Side-chain edits in a minibinder designed against HlyU

A lone cysteine, set in a leucine-rich helix, marked the site on the bacterial transcriptional activator HlyU that faced a two-helix, 77-residue minibinder. All structures and binding effects described here were computed, and none was measured experimentally.

Target sequence: MFHCIVLDMSKLENTNIKVSSSSLNELQTRAASVAEQLALLSNTNRLLVLCHLLEGEQSVGDLQSQLELSQSALSQHLSKLRDAGMVATRRDRQTIFYRIADPRVQEMMEALYRIYCV

Starting binder sequence: SDEEKRAVYRKWAPLASEIARLLDEAKRKFEEIASGRLGEEEAERTLREALRILARVARKLRELAGGIRRDLRAVAQ

This is the structural model for those sequences.
Amino acid sequence: MFHCIVLDMSKLENTNIKVSSSSLNELQTRAASVAEQLALLSNTNRLLVLCHLLEGEQSVGDLQSQLELSQSALSQHLSKLRDAGMVATRRDRQTIFYRIADPRVQEMMEALYRIYCV
Amino acid sequence: SDEEKRAVYRKWAPLASEIARLLDEAKRKFEEIASGRLGEEEAERTLREALRILARVARKLRELAGGIRRDLRAVAQ
């Protein structure tokens, strides 16, 4: 349910939602997971970092040069995204590159983007 | 240039901030559902409210991503 909602946000208003006692316990568990994911996305700078990564992987230096963030603030945001599995790293010699790693995040951002921003 | 790209992200930062606030509001509603304190009817109502917020977020995310891409392409020309 929540995965489909994230992927197909344009159809939310037509969703007929019923909650029973048996589905309530499942909803409570899934709601906790959804809340954790939303907490990671409910930050202006983390959203902008994710939008920048939609074009492909970027080094920390490239991200910092294009965002108004200190090195420590950027590192903290990237660390939170990495620990949650939303981004992943690749090392090339002394340079670390970040990319979006969660296919649900990638699909959500790309699906919306492809529909309206060809 | 890097400064032109930073100007694009500064232009769109207010919309990103609004989206972040809406996501935080939806997060709080999901936290309320997760608390175990809501009955079936209250959980259903709270879930509907959260999903309405997420529908608004989806529309605003389309605007944000589209605006950034358009403006970055313009800088690259």

Each step applied edits to the reference, meaning the best binder so far, and was compared with it. Edits were carried forward only where stated.

In step 1, p.Leu23Ser and p.Lys27Arg were evaluated for their effect on binding, and the prediction was neutral. Binder Leu23 had rested against target Leu41, Ser42 and Leu47, whereas the smaller serine reached only Leu41. Arginine, which shares lysine's long aliphatic stem, preserved the contacts with target Ala35, Leu38 and Ala39.

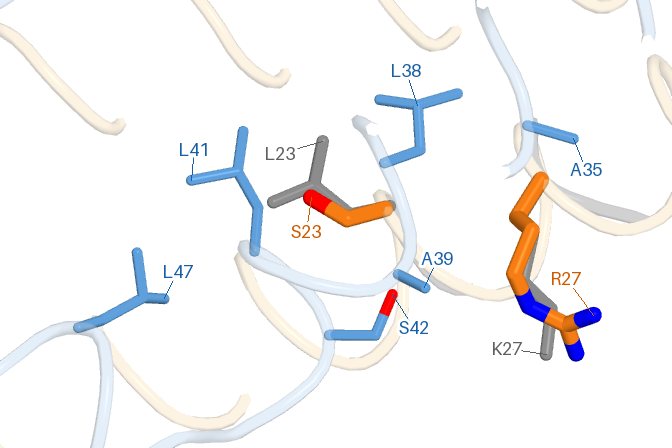
Edits p.Lys27Arg and p.Leu23Ser, with old side chains gray, new ones orange, and target residues, including Leu38 and Leu41, blue. The close-ups each come from a single predicted structure, whose polar contacts are dashed; only those that persist from model to model count as bonds in the text.

In step 2, p.Asp2Glu with p.Glu40Ser was modelled as an affinity-neutral change. Binder Glu2 still touched target Ser65, though without the hydrogen bond. Binder Ser40 kept the hydrogen bond to the backbone of target Ser21, suggesting that no charge was needed there.

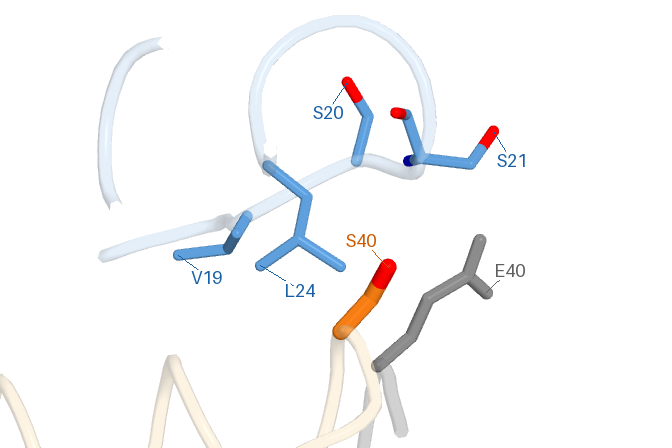
Edit p.Glu40Ser beside target Val19, Ser20 and Ser21.

Step 3, p.Arg10Asp with p.Leu47Ile, was predicted to destabilize the complex. Binder Arg10 had formed a salt bridge with target Glu68, and aspartate put like charges together instead. Isoleucine lost leucine's contact with target Ile17 and only grazed target Leu27. Repulsion was a plausible cause, although the edits were not separated.

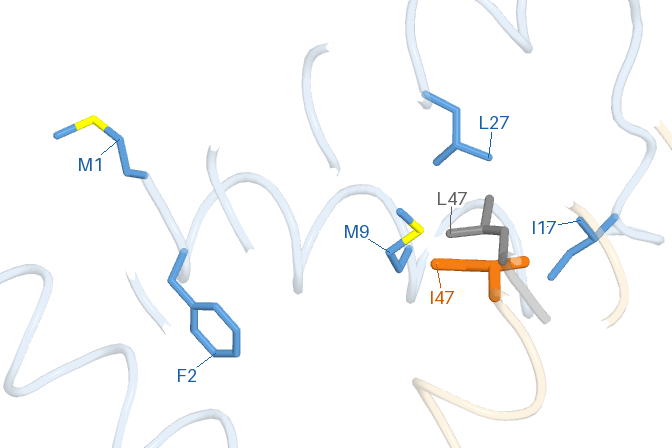
Edit p.Leu47Ile with target Met9, Ile17 and Leu27.

With p.Arg10Leu and p.Leu54Phe in step 4, the binder was expected to bind just as tightly. Binder Leu10 lay against target Glu68 without a salt bridge, so losing that bridge seemed easier to tolerate than introducing repulsion. Phenylalanine exchanged a contact with target Met9 for another nonpolar one, with target Leu38.

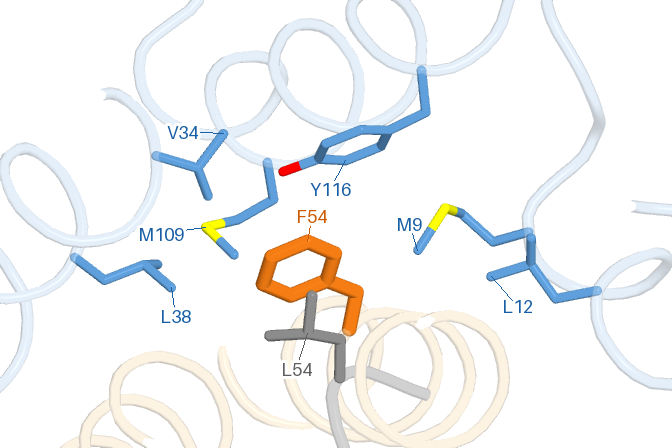
Edit p.Leu54Phe among target Met9, Val34 and Leu38.

With p.Leu51Gln and p.Leu61Trp in step 5, the binder ranked above the reference in predicted binding. Binder Leu61 had contacted only target Met109. Tryptophan also reached target Cys51 and hydrogen-bonded to the backbone of target Gln106, while glutamine gave up leucine's contacts with target Ile5 and Leu12. The broad indole ring probably filled this nonpolar patch better, though neither edit was tested alone. Both were carried forward.

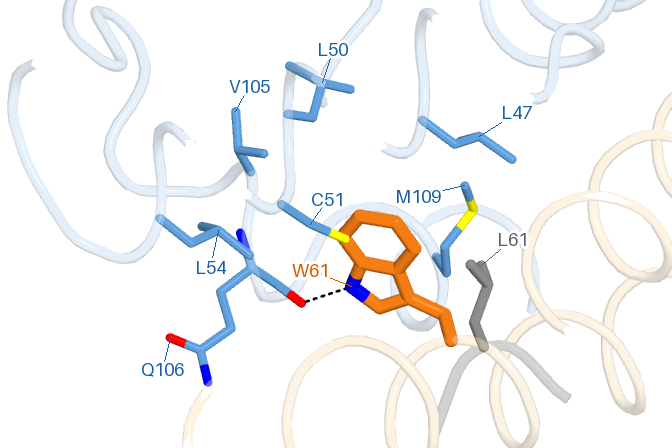
Edit p.Leu61Trp among target Cys51, Gln106 and Met109.

Judged against the new reference, p.Asp2Gln with p.Trp61Thr in step 6 had a far looser predicted hold. Binder position 2 was marginal before and after, but threonine kept none of tryptophan's contacts, and the binder shifted. A short polar side chain presumably could not span target Cys51 and Met109.

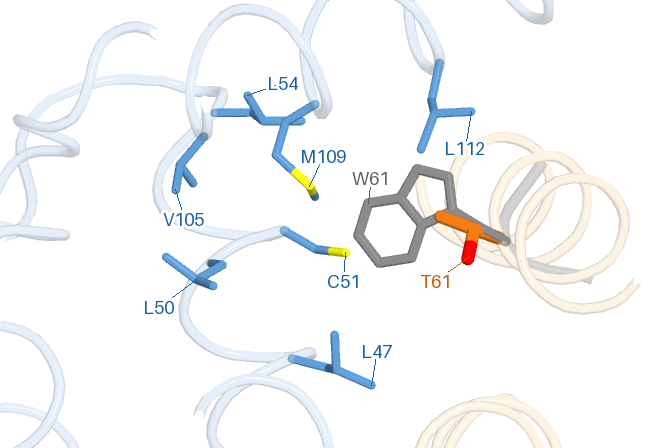
Edit p.Trp61Thr with target Leu47, Cys51 and Met109.

In step 7, p.Leu23Ala and p.Trp61Leu were evaluated, and the computed effect on binding was unfavorable. Alanine retained target Leu41 but lost Ser42 and Met109, while leucine retained only target Met109. The binder moved, perhaps because two side chains that shared this methionine had shrunk together.

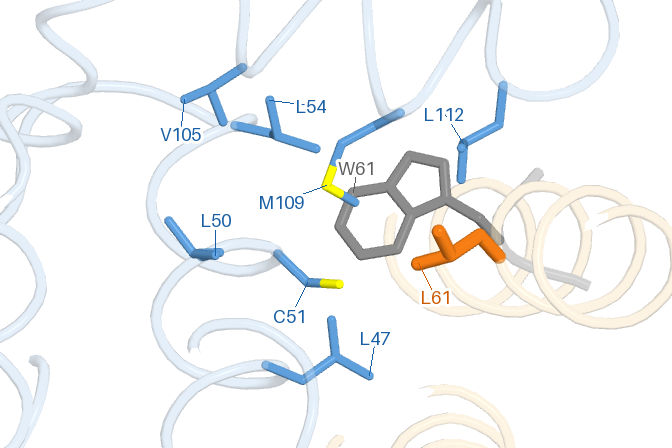
Edit p.Trp61Leu with target Cys51, Met109 and Leu112.

In step 8, p.Ile19Pro with p.Leu47Phe was modelled as an affinity-reducing change. Proline still met target Leu47, and phenylalanine added target Met9 to the contact with Leu27, so local packing did not explain the loss. Proline, lacking an amide hydrogen, may have distorted the binder's first helix, where Arg6 lost contact with target Ser65, Gln66 and Glu68.

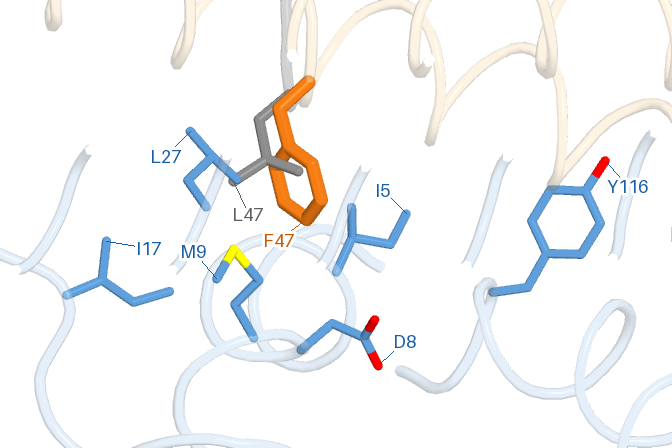
Edit p.Leu47Phe near target Met9, Ile17 and Leu27.

Step 9, p.Glu40Asp with p.Ala65Ser, left the predicted stability of the complex unchanged. The shorter aspartate stayed against target Val19 but lost Ser20 and the backbone hydrogen bond to Ser21, which apparently contributed little. Serine, like the alanine before it, only brushed target Leu54.

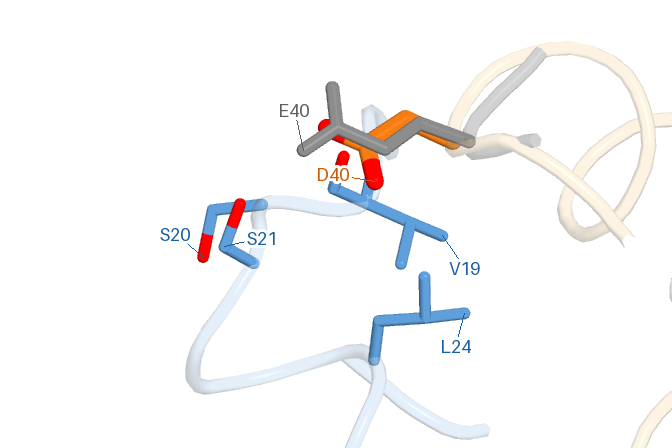
Edit p.Glu40Asp beside target Val19, Ser20 and Ser21.

With p.Glu40Leu and p.Glu63Arg in step 10, the modelled binder appeared to bind just as tightly. Leucine likewise kept only target Val19, again suggesting a permissive position. Binder residue 63 made no lasting contact with the target, whichever charge it carried.

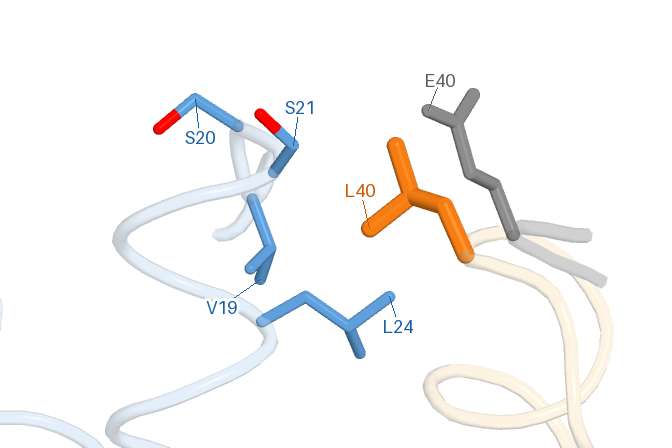
Edit p.Glu40Leu beside target Val19, Ser20 and Leu24.

With p.Ala43Arg and p.Leu64Phe in step 11, the binder ranked below the reference in predicted binding. Both larger side chains gained contacts, arginine with target Leu24 and Leu27, and phenylalanine with target Leu48 in addition to Cys51. However, the binder shifted and its Leu23 left target Met109, so the added bulk may have disturbed the wider fit.

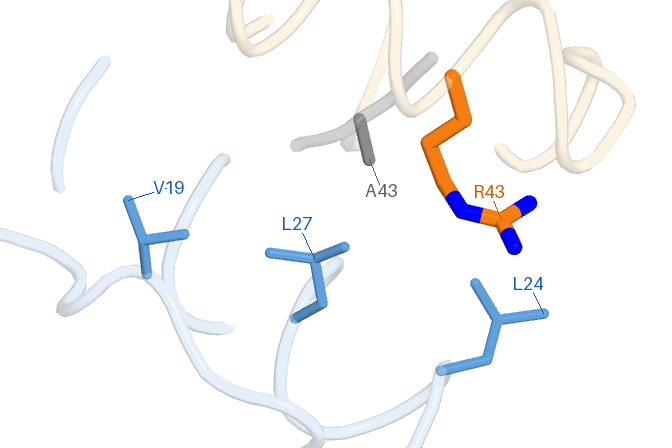
Edit p.Ala43Arg with target Val19, Leu24 and Leu27.

Against the reference, the computed hold of p.Asp24Asn with p.Ile33Arg in step 12 was far looser. Binder residue 24 skimmed target Ser42 in either form. Binder Ile33 had nestled against target Leu27 and Ala31, and arginine kept only Ala31. A long, charged side chain probably suited this nonpolar surface poorly, though the asparagine could have contributed.

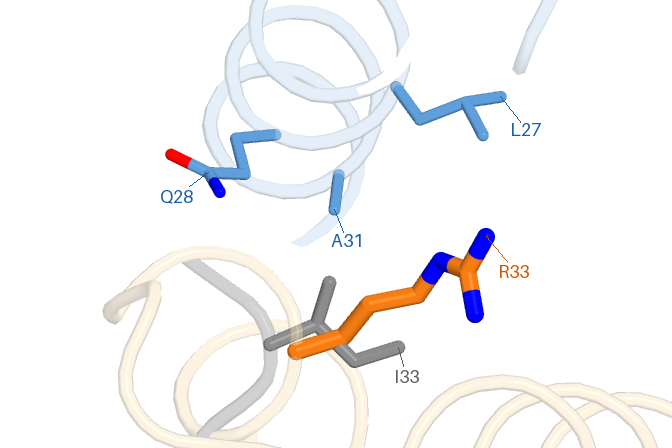
Edit p.Ile33Arg with target Leu27, Gln28 and Ala31.

In step 13, p.Trp61Leu and p.Ala65Leu were assessed, and the binding prediction was unfavorable. Binder Leu61 touched target Met109 and Leu112 but lost Cys51 and the hydrogen bond to Gln106. Binder Leu65 gained packing against target Leu54 and Met109, and the binder changed position. Two leucines apparently could not stand in for one indole.

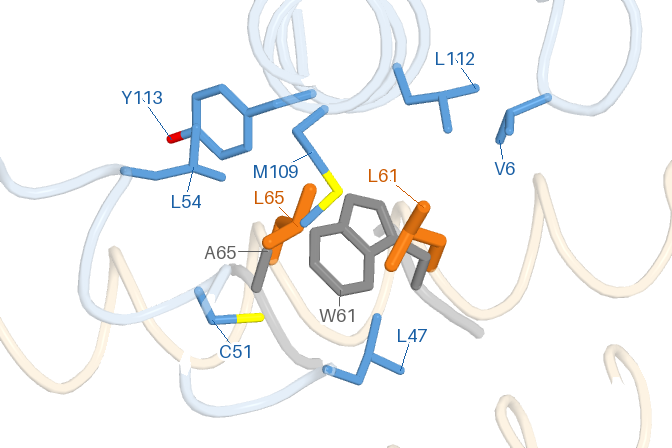
Edits p.Trp61Leu and p.Ala65Leu among target Cys51, Leu54, Met109 and Leu112.

In step 14, p.Ala13Lys with p.Ile33Thr was modelled as an affinity-enhancing change. Alanine had scarcely reached target Thr44 and Leu48, whereas lysine lay against both. Threonine, branched like isoleucine, preserved the contacts with target Leu27 and Ala31. Lysine's reach offered a possible explanation, but its share was not isolated. Both edits entered the reference.

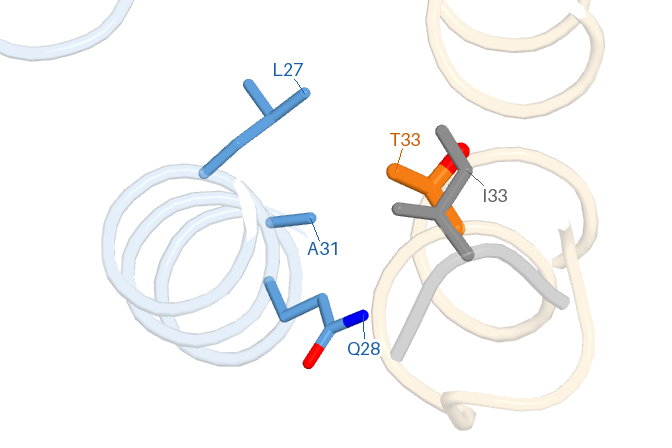
Edit p.Ile33Thr with target Leu27, Gln28 and Ala31.

Step 15, p.Glu44Arg with p.Leu64Gly, was predicted to destabilize the complex severely. Where glutamate had no stable partner, arginine hydrogen-bonded to the backbone of target Val19 and Ser22 and touched Leu27. Glycine, however, removed leucine's contact with target Cys51, and in the shifted complex binder Trp61 left target Leu47. Lost packing and glycine's low helix propensity may have outweighed the new bonds.

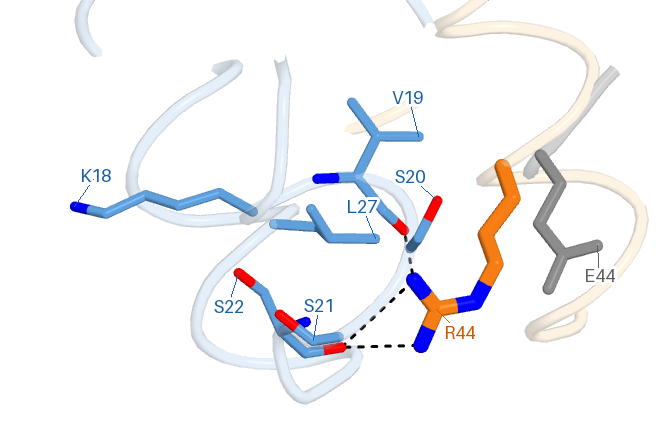
Edit p.Glu44Arg near target Val19, Ser22 and Leu27, with the old binder superposed on the new pose.

With p.Leu23Glu and p.Ala65Leu in step 16, the binder was expected to bind far less tightly. It could not be placed reliably, so its new contacts were unknown. Binder Ala65 had been peripheral, but Leu23 had sat against target Leu41, Ser42 and Leu47, where burying a carboxylate would probably be costly.

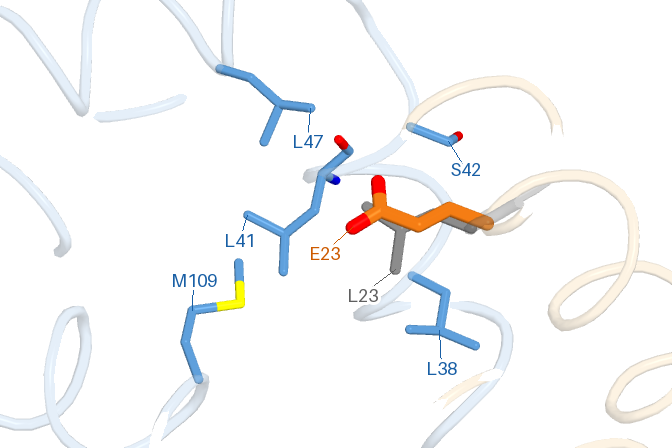
Edit p.Leu23Glu near target Leu41, Ser42 and Leu47, with the variant superposed on the earlier design's pose.

With p.Asp2Pro and p.Leu47Ala in step 17, the binder ranked alongside the reference in predicted binding. Proline, often tolerated at the start of a helix, lost the hydrogen bond to target Ser65, and alanine hardly reached target Leu27, on which leucine had rested. Neither contact seemed essential, which pointed toward binder Asp10 as the liability in step 3.

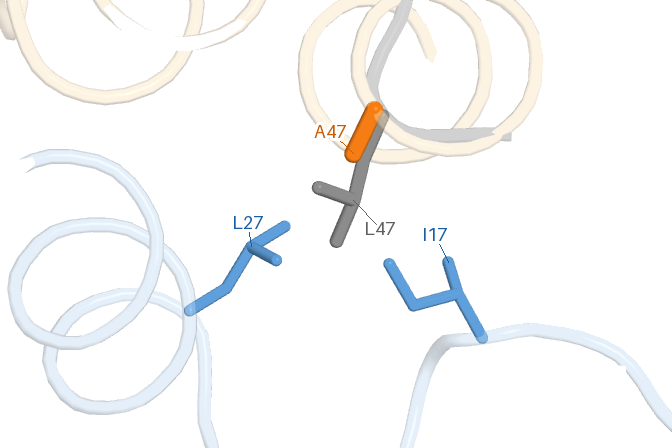
Edit p.Leu47Ala near target Ile17 and Leu27, with the old binder superposed on the new pose.

The best design came from step 14 and carried p.Ala13Lys, p.Ile33Thr, p.Leu51Gln and p.Leu61Trp. Its predicted binding was far better than that of the start, and its interface was modelled with confidence.

Final binder sequence: SDEEKRAVYRKWKPLASEIARLLDEAKRKFEETASGRLGEEEAERTLREAQRILARVARKWRELAGGIRRDLRAVAQ

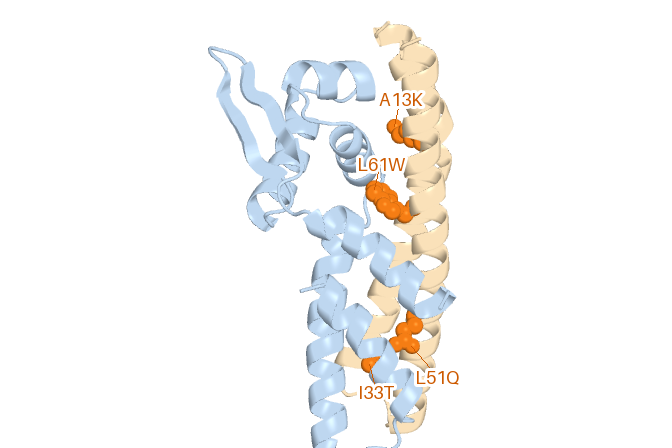
The final complex, with the target pale blue, the binder pale orange, and side chains that differ from the start as orange spheres.

Overall, the predictions favored a large aromatic residue at binder position 61, against target Leu47, Cys51 and Met109, with binder Leu64 also covering the cysteine. Along the binder's first helix, they favored a long side chain at 13 over target Thr44 and Leu48, an uncharged one at 23, and a compact branched one at 33 against target Leu27 and Ala31. Binder Phe30 on the nonpolar surface around target Val34, and the salt bridge from binder Arg69 to target Glu55, were part of the interface but went untested. Binder positions 2 and 40 accepted varied chemistry. Bearing in mind that all edits came in pairs, the predictions disfavored acids at binder positions 10 and 23, arginine at 33, proline at 19, smaller residues at 61, glycine at 64, and added bulk at 43 and 64 together.